The target was glycine cleavage system H protein: MQKDLLYSKSHEWARVEDEIAVVGITDFAQEQLGDITFVELPAVGDTVEAGREMGSVESVKAASELYSPVSGEVIEVNEELENAPEKVNSDPYGEGWLIRVRLTDEPAGLLSPEEYEELAKAEH

The starting binder was a nanobody, numbered sequentially along its chain: QVQLVESGGGLVQPGGRLRLSCAASGFPFIVAKRQWYRQSPGTERELVAAINTILGVTDYGDSVKGRFTISRDNAKTTVYLEMNSLKPEDTATYYCSARRLGEEYWGRGTQVTVSS

Predicted starting complex, target first:
Amino acid sequence: MQKDLLYSKSHEWARVEDEIAVVGITDFAQEQLGDITFVELPAVGDTVEAGREMGSVESVKAASELYSPVSGEVIEVNEELENAPEKVNSDPYGEGWLIRVRLTDEPAGLLSPEEYEELAKAEH
Amino acid sequence: QVQLVESGGGLVQPGGRLRLSCAASGFPFIVAKRQWYRQSPGTERELVAAINTILGVTDYGDSVKGRFTISRDNAKTTVYLEMNSLKPEDTATYYCSARRLGEEYWGRGTQVTVSS
Repeated sequence: MQKDLLYSKSHEWARVEDEIAVVGITDFAQEQLGDITFVELPAVGDTVEAGREMGSVESVKAASELYSPVSGEVIEVNEELENAPEKVNSDPYGEGWLIRVRLTDEPAGLLSPEEYEELAKAEH
Repeated sequence: QVQLVESGGGLVQPGGRLRLSCAASGFPFIVAKRQWYRQSPGTERELVAAINTILGVTDYGDSVKGRFTISRDNAKTTVYLEMNSLKPEDTATYYCSARRLGEEYWGRGTQVTVSS
């Protein structure tokens, strides 16, 4: 668990610095999904909305939707995941990042690290 | 052949309860996103409840929040919709669905009628 992040109930994290948020999935989510084989991300220039589906992730055992924790415009996507989706498993908070978003609103309704830890433990 | 089969529908009085089941078969992998929709004549289908069967995340339509509960039994590849405090407005055909990578699979539906 990373202490400088905010978390969604659907297991995405956001690192917010000024008007930019970096988004990924949590260590809990990647463990539950298993070995990631494919990610489908929005394109640069797309709009994402907090709590709305923005893409999907596929593992050897399952497929699951991705939801944006924040609202704004996508300004960068992690293109390394096209060839190396396993980075989501090995470094979910670093090299496994998914998108960068220029925020249109301050993030709201997200969980603190402590709140997220309680949520993840209860769902396990 | 992939199949979703709903069961448990029927006629019930206002204030009553029903439990719907949706059994999945023929899928070569786990489809995590499972949903219940409903449709009354002359209306569009509306989302009732959703569950991610891997991550445990649930969501509910505003009109059923607090009254309906979605759950899963992964050993049986089945999801359930527990419906309590039923109202005449809940009368509809209930459909289960499964969604993977933009593909949506649908059951044939089960009728729920709440008569006053």

All structures and binding effects described here came from prediction, not from measurement.

## Step 1: Positions 30 and 100

The first substitutions were Ile30→Phe and Arg100→Val: predicted binding worsened. In the starting binder, Ile30 had formed a backbone hydrogen bond with target Lys61, and Arg100 a salt bridge with target Glu58. Valine could not supply that charge, but the variant had no reliable modelled placement, so the cause remained open. Both substitutions were discarded.

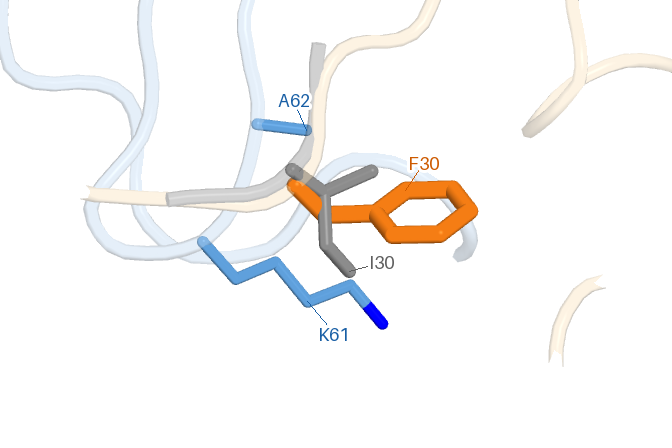
Ile30→Phe near target Lys61 and Ala62, with the old side chain gray, the new one orange and target residues blue. Here and below, any dashes link polar atoms that lie close in one sampled model; the description keeps to bonds found in a majority of the models.

## Step 2: Positions 32 and 55

For the Ala32→Asp and Leu55→Trp variant, computed affinity declined. Ala32 had grazed target Ala63, while Leu55 had rested against target His11, Ala29 and Gln32. Added charge or bulk may have fitted poorly, though no dependable structure emerged to show it. The starting binder remained the parent sequence.

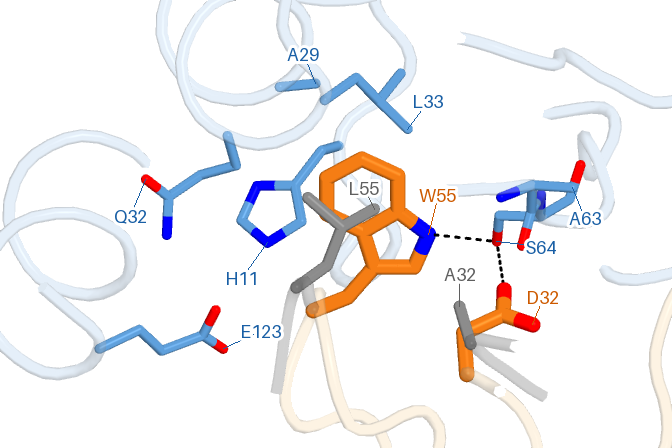
Leu55→Trp and Ala32→Asp near target His11, Ala29, Gln32 and Ala63.

## Step 3: Positions 57 and 100

Owing to Val57→Asn and Arg100→Leu, the modelled complex strengthened. In CDR2, Asn57 kept valine's contact with target Ser10 and also reached His11. In CDR3, Leu100 gave up the salt bridge to target Glu58 without finding a steady partner, so that bridge appeared dispensable. Meanwhile, binder Ala32 gained a backbone hydrogen bond with target Ala63 and packing against Ser64, suggesting closer seating along this strand. Both substitutions entered the parent sequence.

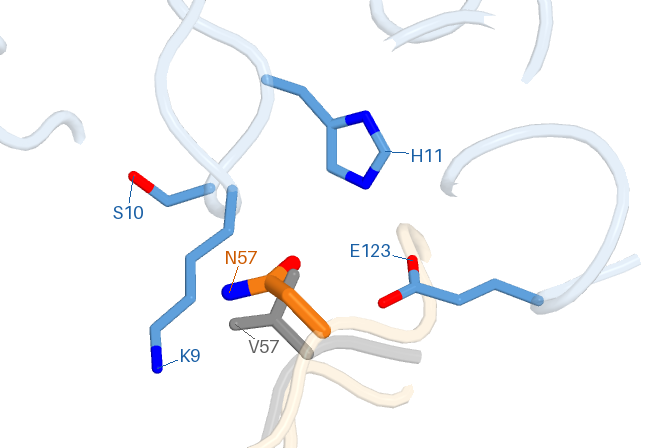
Val57→Asn near target Lys9, Ser10, His11 and Glu123.

## Step 4: Positions 33 and 55

Lys33→Trp with Leu55→Tyr was predicted to make the binder neither tighter nor looser. Tyr55 added target Phe28 to leucine's contacts, whereas Trp33 only brushed target Glu65, against which lysine had packed. Binder Ile30 and Asn57 gained packing, but hydrogen bonds to target Ala63 and Ser64 disappeared. Gains and losses may have cancelled, and neither substitution was kept.

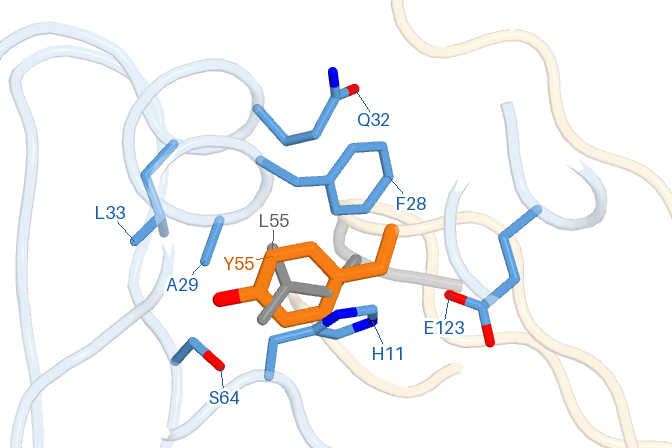
Leu55→Tyr near target His11, Phe28, Ala29 and Gln32.

## Step 5: Positions 56 and 58

Next came Gly56→Ala and Thr58→Ala in CDR2: predicted binding worsened. Gly56 had only skimmed target Glu123 and His124, and Thr58 had lacked a steady partner, so contacts did not explain the loss. The variant could not be placed reliably and was dropped.

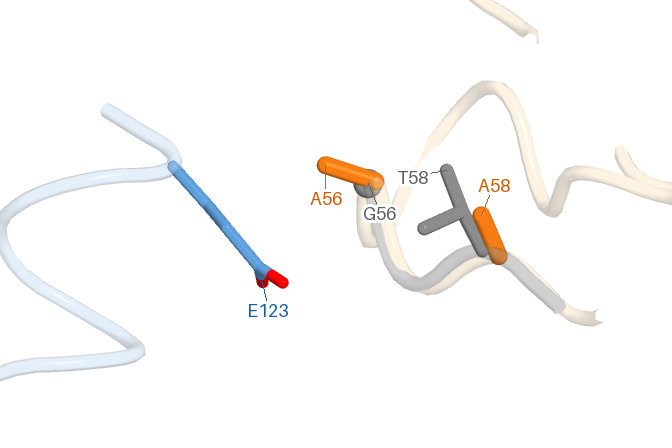
Gly56→Ala and Thr58→Ala with target Glu123.

## Step 6: Positions 32 and 57

For the Ala32→Gly and Asn57→Val variant, computed affinity held steady. Packing against target Ser64 and His11 was lost at these positions, but Gly32 preserved the backbone hydrogen bond with target Ala63, an interaction that required no side chain. The parent sequence was retained.

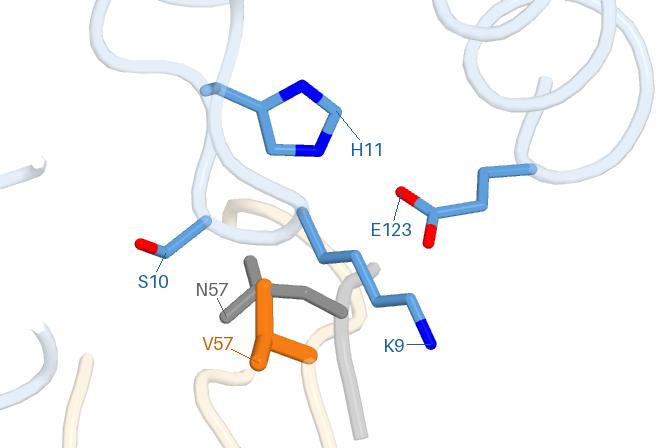
Asn57→Val near target Ser10 and His11.

## Step 7: Positions 31 and 32

With Val31→Ala and Ala32→Lys in CDR1, the modelled complex weakened greatly, and the pair was rejected. Val31 had lightly touched target Ala63, while Ala32 had lain against Ala63 and Ser64. A long, charged lysine may not have fitted so near the target backbone, but no trustworthy structure was obtained.

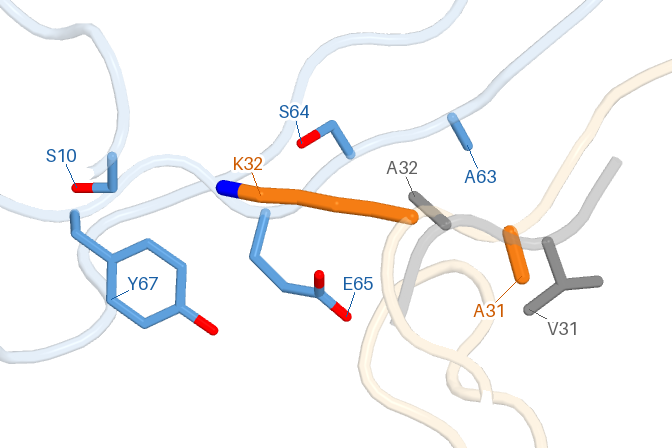
Ala32→Lys and Val31→Ala near target Ala63, Ser64 and Glu65.

## Step 8: Position 29

Phe29→Leu was predicted to make the binder tighter than the parent sequence. Leucine kept the ring's contacts with target Lys61 and Ala62 and added Glu58. Binder Ile30 and Leu101 also settled against target Ala62 and Ala63, respectively. The smaller, branched side chain probably fitted this surface better while remaining hydrophobic. It was carried forward.

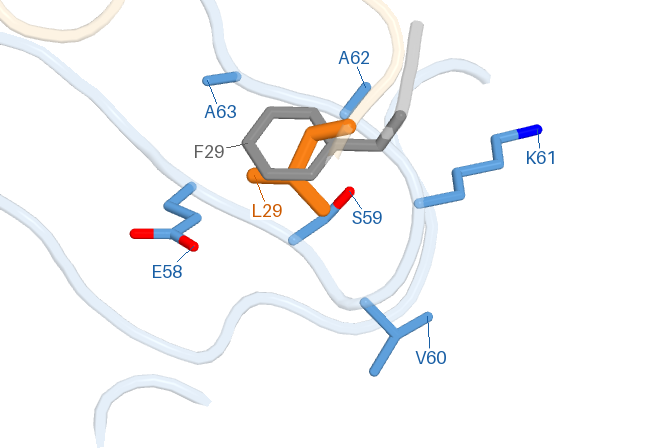
Phe29→Leu beside target residues Glu58 to Ala63.

## Step 9: Positions 29 and 57

Leu29→Tyr and Asn57→Ser were examined together: predicted binding worsened sharply. Tyr29 formed a hydrogen bond to target Glu58 but lost packing against it and Lys61. The shorter Ser57 merely grazed target Ser10, and binder Leu101 left target Ala63. The new bond apparently did not repay the lost packing, and the parent sequence stood.

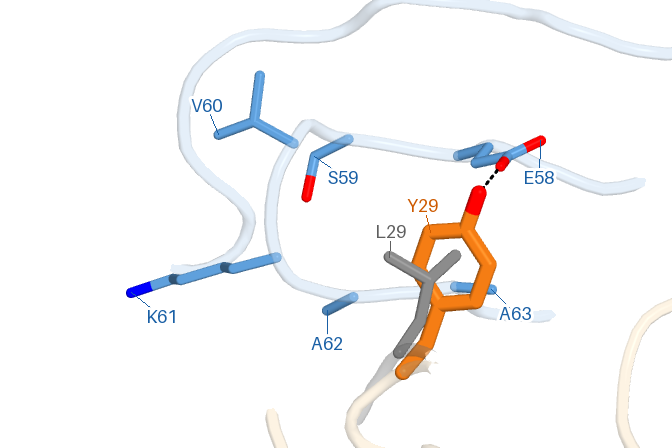
Leu29→Tyr near target Glu58, Lys61 and Ala62.

## Step 10: Positions 33 and 101

For the Lys33→Arg and Leu101→Ile variant, computed affinity improved greatly. Lys33 had packed against target Glu65 and hydrogen-bonded to Tyr67, whereas arginine only brushed them. Ile101 exchanged leucine's contact with target Ala63 for packing against Glu53, Gly55 and Glu65, with a backbone hydrogen bond to Glu65.

Binder Arg99 also gained a salt bridge to target Glu65, and Leu100 met target Ala63. Isoleucine, which branches closer to the backbone than leucine, may have reseated CDR3, although neither substitution was tested alone. Both joined the parent sequence.

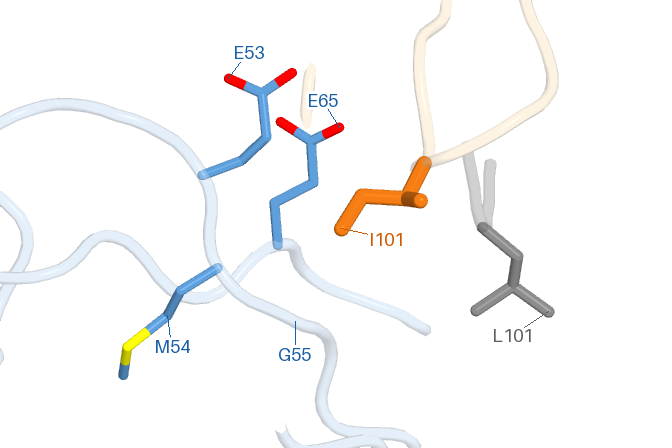
Leu101→Ile near target Glu53, Gly55 and Glu65, with the old binder laid onto the new pose.

## Step 11: Positions 29 and 55

Owing to Leu29→Tyr and Leu55→Phe, the modelled complex weakened markedly. Phe55 added target Phe28 and Leu33 to its contacts, while Tyr29 traded target Glu58 for Ala63. Binder Ile101 lost its packing against target Glu53 and Gly55 and its hydrogen bond to Glu65, suggesting that the added bulk disturbed CDR3 indirectly. Neither substitution was kept.

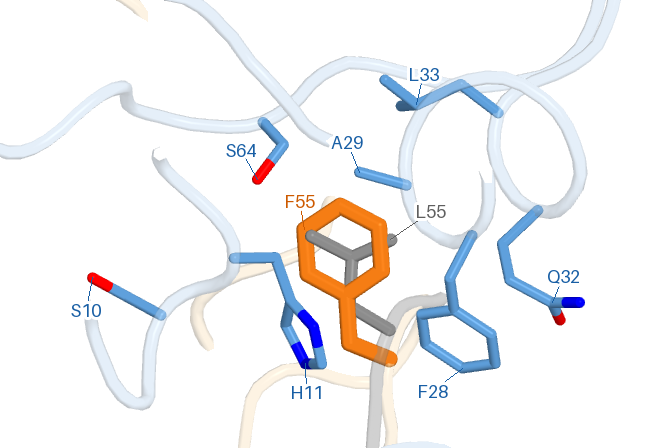
Leu55→Phe near target His11, Phe28, Gln32 and Leu33.

## Step 12: Positions 29 and 99

Leu29→Asp with Arg99→Val was predicted to make the binder much looser. Asp29 lost leucine's close packing, plausibly because a carboxylate was unwelcome near target Glu58, and Val99 could not form the salt bridge to target Glu65. Binder Ile30 also lost a backbone hydrogen bond with target Ala63. Despite new contacts from binder Leu55 and Ile101, the pair was discarded.

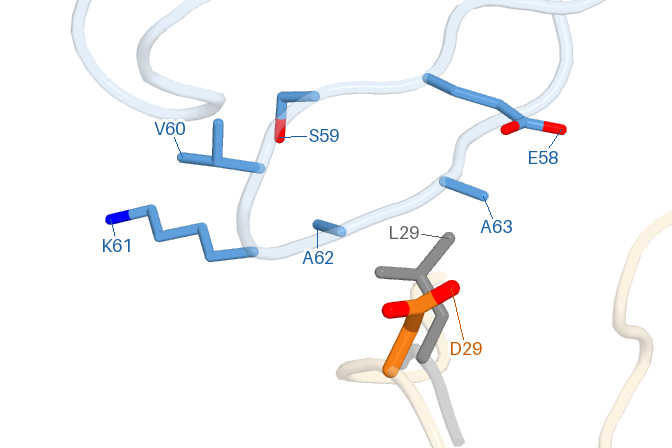
Leu29→Asp near target Glu58, Lys61 and Ala62.

## Step 13: Position 55

Leu55→Phe was then examined alone: predicted binding worsened, and leucine stayed. The ring kept contact with target His11, Ala29 and Gln32 and added Leu33, so the contacts offered no clear explanation. The steeper decline in step 11 suggested that Tyr29 had carried a cost of its own.

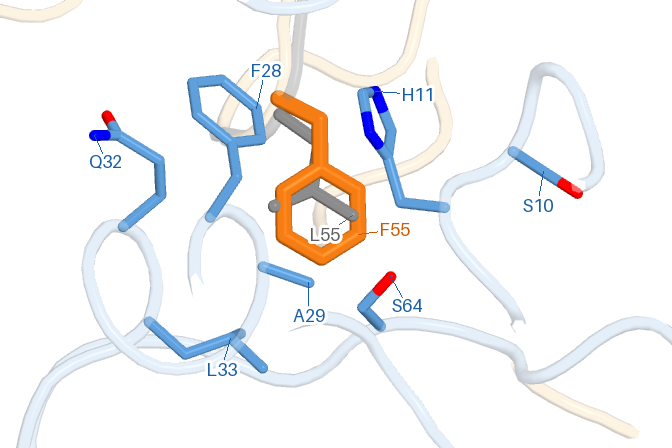
Leu55→Phe near target His11, Ala29, Gln32 and Leu33.

## Step 14: Position 100

For the Leu100→Gln variant, computed affinity declined steeply. Leucine had packed against target Ala63, whereas polar glutamine only skimmed Glu65. Neighbouring Ile101 lost its hold on target Glu53 and Gly55 and its hydrogen bond to Glu65, although binder Arg33 and Leu55 gained contacts. Leucine, whose hydrophobic contact probably steadied CDR3, was retained.

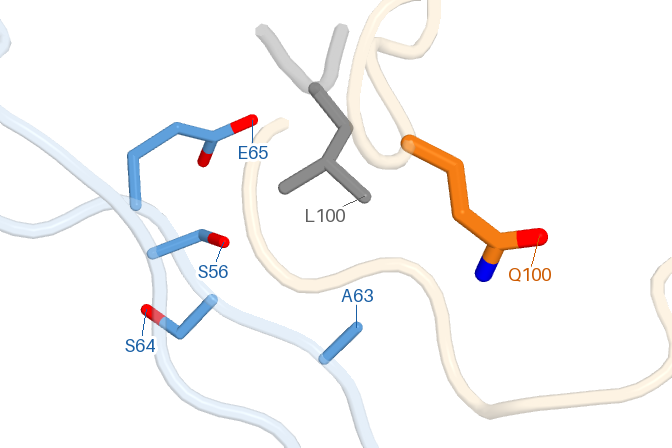
Leu100→Gln near target Ser56, Ala63, Ser64 and Glu65.

## Step 15: Positions 100 and 101

With Leu100→Glu and Ile101→Ser, the modelled complex weakened greatly. Neither new residue made steady contact, leaving behind target Glu53, Gly55, Ala63 and Glu65. Glutamate may have been repelled by this acidic surface, and serine offered little bulk for packing. The parent sequence was unchanged.

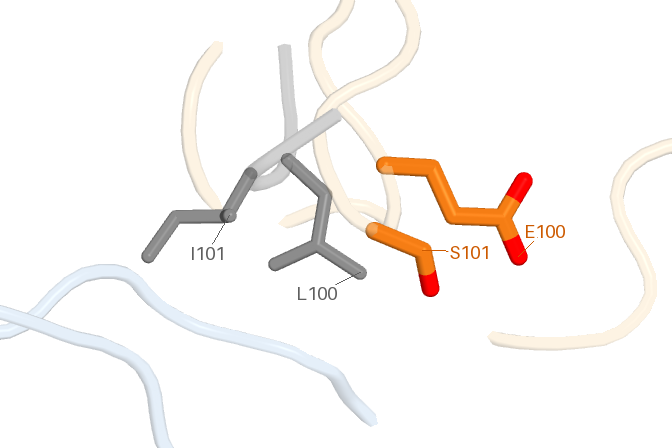
Ile101→Ser and Leu100→Glu, with the old binder laid onto the new pose and no target residue close enough to draw.

## Step 16: Positions 30 and 99

Ile30→Met with Arg99→Lys was predicted to make the binder tighter. Met30 kept the packing against target Ala62 and the backbone hydrogen bond with Ala63, though not the one with Lys61. Lys99 formed salt bridges with both target Glu53 and Glu65, where arginine had engaged only Glu65, and binder Leu100 gained packing against that residue. Better charge pairing was a plausible cause, but methionine's share could not be separated. Both were carried forward.

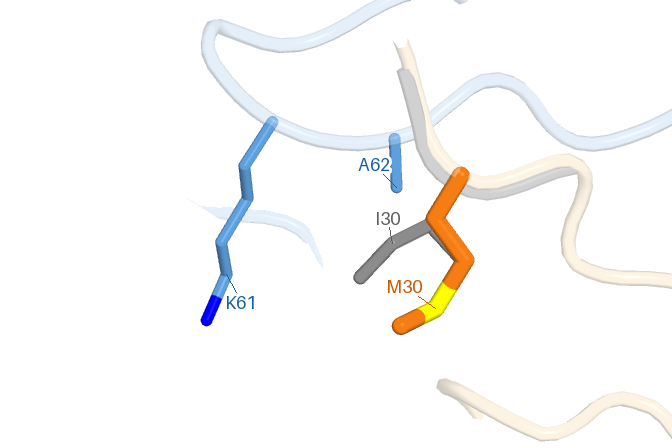
Ile30→Met near target Lys61 and Ala62.

## Step 17: Positions 99 and 101

Lys99→His and Ile101→Ala followed: predicted binding worsened. Histidine, shorter and mostly neutral, touched target Glu65 but formed neither salt bridge. Ala101 found no steady partner, and binder Leu100 slipped from target Ser64 and Glu65. Lost charge and lost bulk may both have mattered, and the pair was rejected.

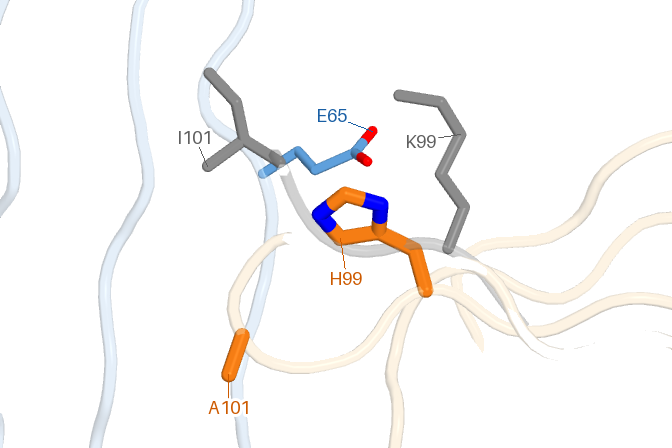
Ile101→Ala and Lys99→His with target Glu65, the old binder laid onto the new pose.

## Step 18: Position 29

For the Leu29→Phe variant, computed affinity declined. The ring lay against target Ala62 and Ala63 but gave up Glu58 and Lys61, and binder Leu100 lost contact with target Glu65. As in step 8, leucine appeared to be the better fit, and it stayed.

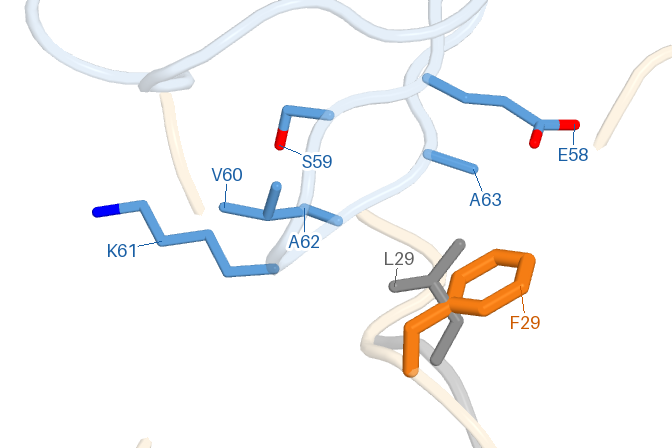
Leu29→Phe beside target residues Glu58 to Ala63.

## Step 19: Positions 29 and 101

Owing to Leu29→Phe and Ile101→Thr, the modelled complex weakened severely. Phe29 packed only against target Ala63. Thr101 hydrogen-bonded to target Glu53 and Glu65 but lost isoleucine's packing against Glu53 and Gly55. The decline exceeded that for Phe29 alone, suggesting that polar bonds were a poor replacement for this packing. Neither substitution was kept.

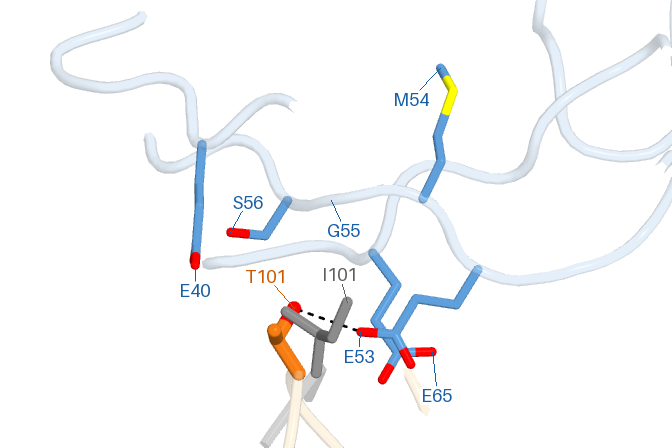
Ile101→Thr near target Glu53, Gly55 and Glu65.

## What the predictions favored

The best design, from step 16, was predicted to bind far better than the starting nanobody: QVQLVESGGGLVQPGGRLRLSCAASGFPLMVARRQWYRQSPGTERELVAAINTILGNTDYGDSVKGRFTISRDNAKTTVYLEMNSLKPEDTATYYCSAKLIGEEYWGRGTQVTVSS

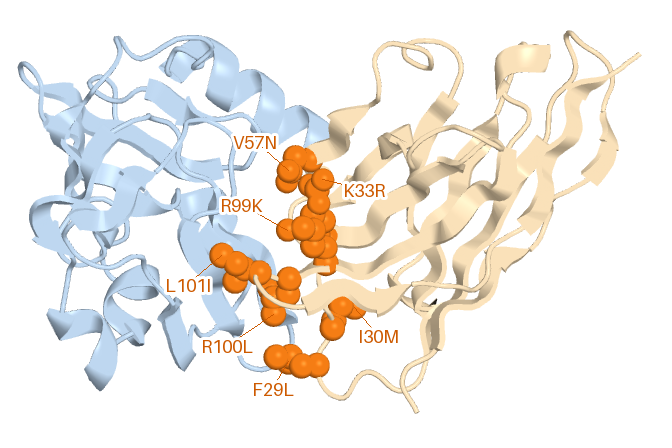
The final complex, with the target pale blue, the binder pale orange and side chains that differ from the start as orange spheres.

In CDR1, the predictions favored leucine at position 29, against target Glu58, Lys61 and Ala62. The backbones of Met30 and a small residue at 32 paired with target Ala63, while Arg33 hydrogen-bonded to target Tyr67 in the final model. In CDR2, aliphatic Ile54 and Leu55 covered the target helix around Gln32, Asn52 bonded to target Ser64, and Asn57 lay against target Ser10 and His11.

In CDR3, they favored a positive residue at 99, with lysine reaching target Glu53 and Glu65, followed by hydrophobic Leu100 and Ile101 against the target strands.

They disfavored phenylalanine at 29 or 55 and glutamine at 100. Paired substitutions also argued, less directly, against tyrosine or aspartate at 29, charge at 32, loss of charge at 99, and small or polar residues at 101. Overall, well-fitted aliphatic side chains and preserved backbone pairing fared better in the predictions than larger rings or hydrogen bonds gained at the expense of packing.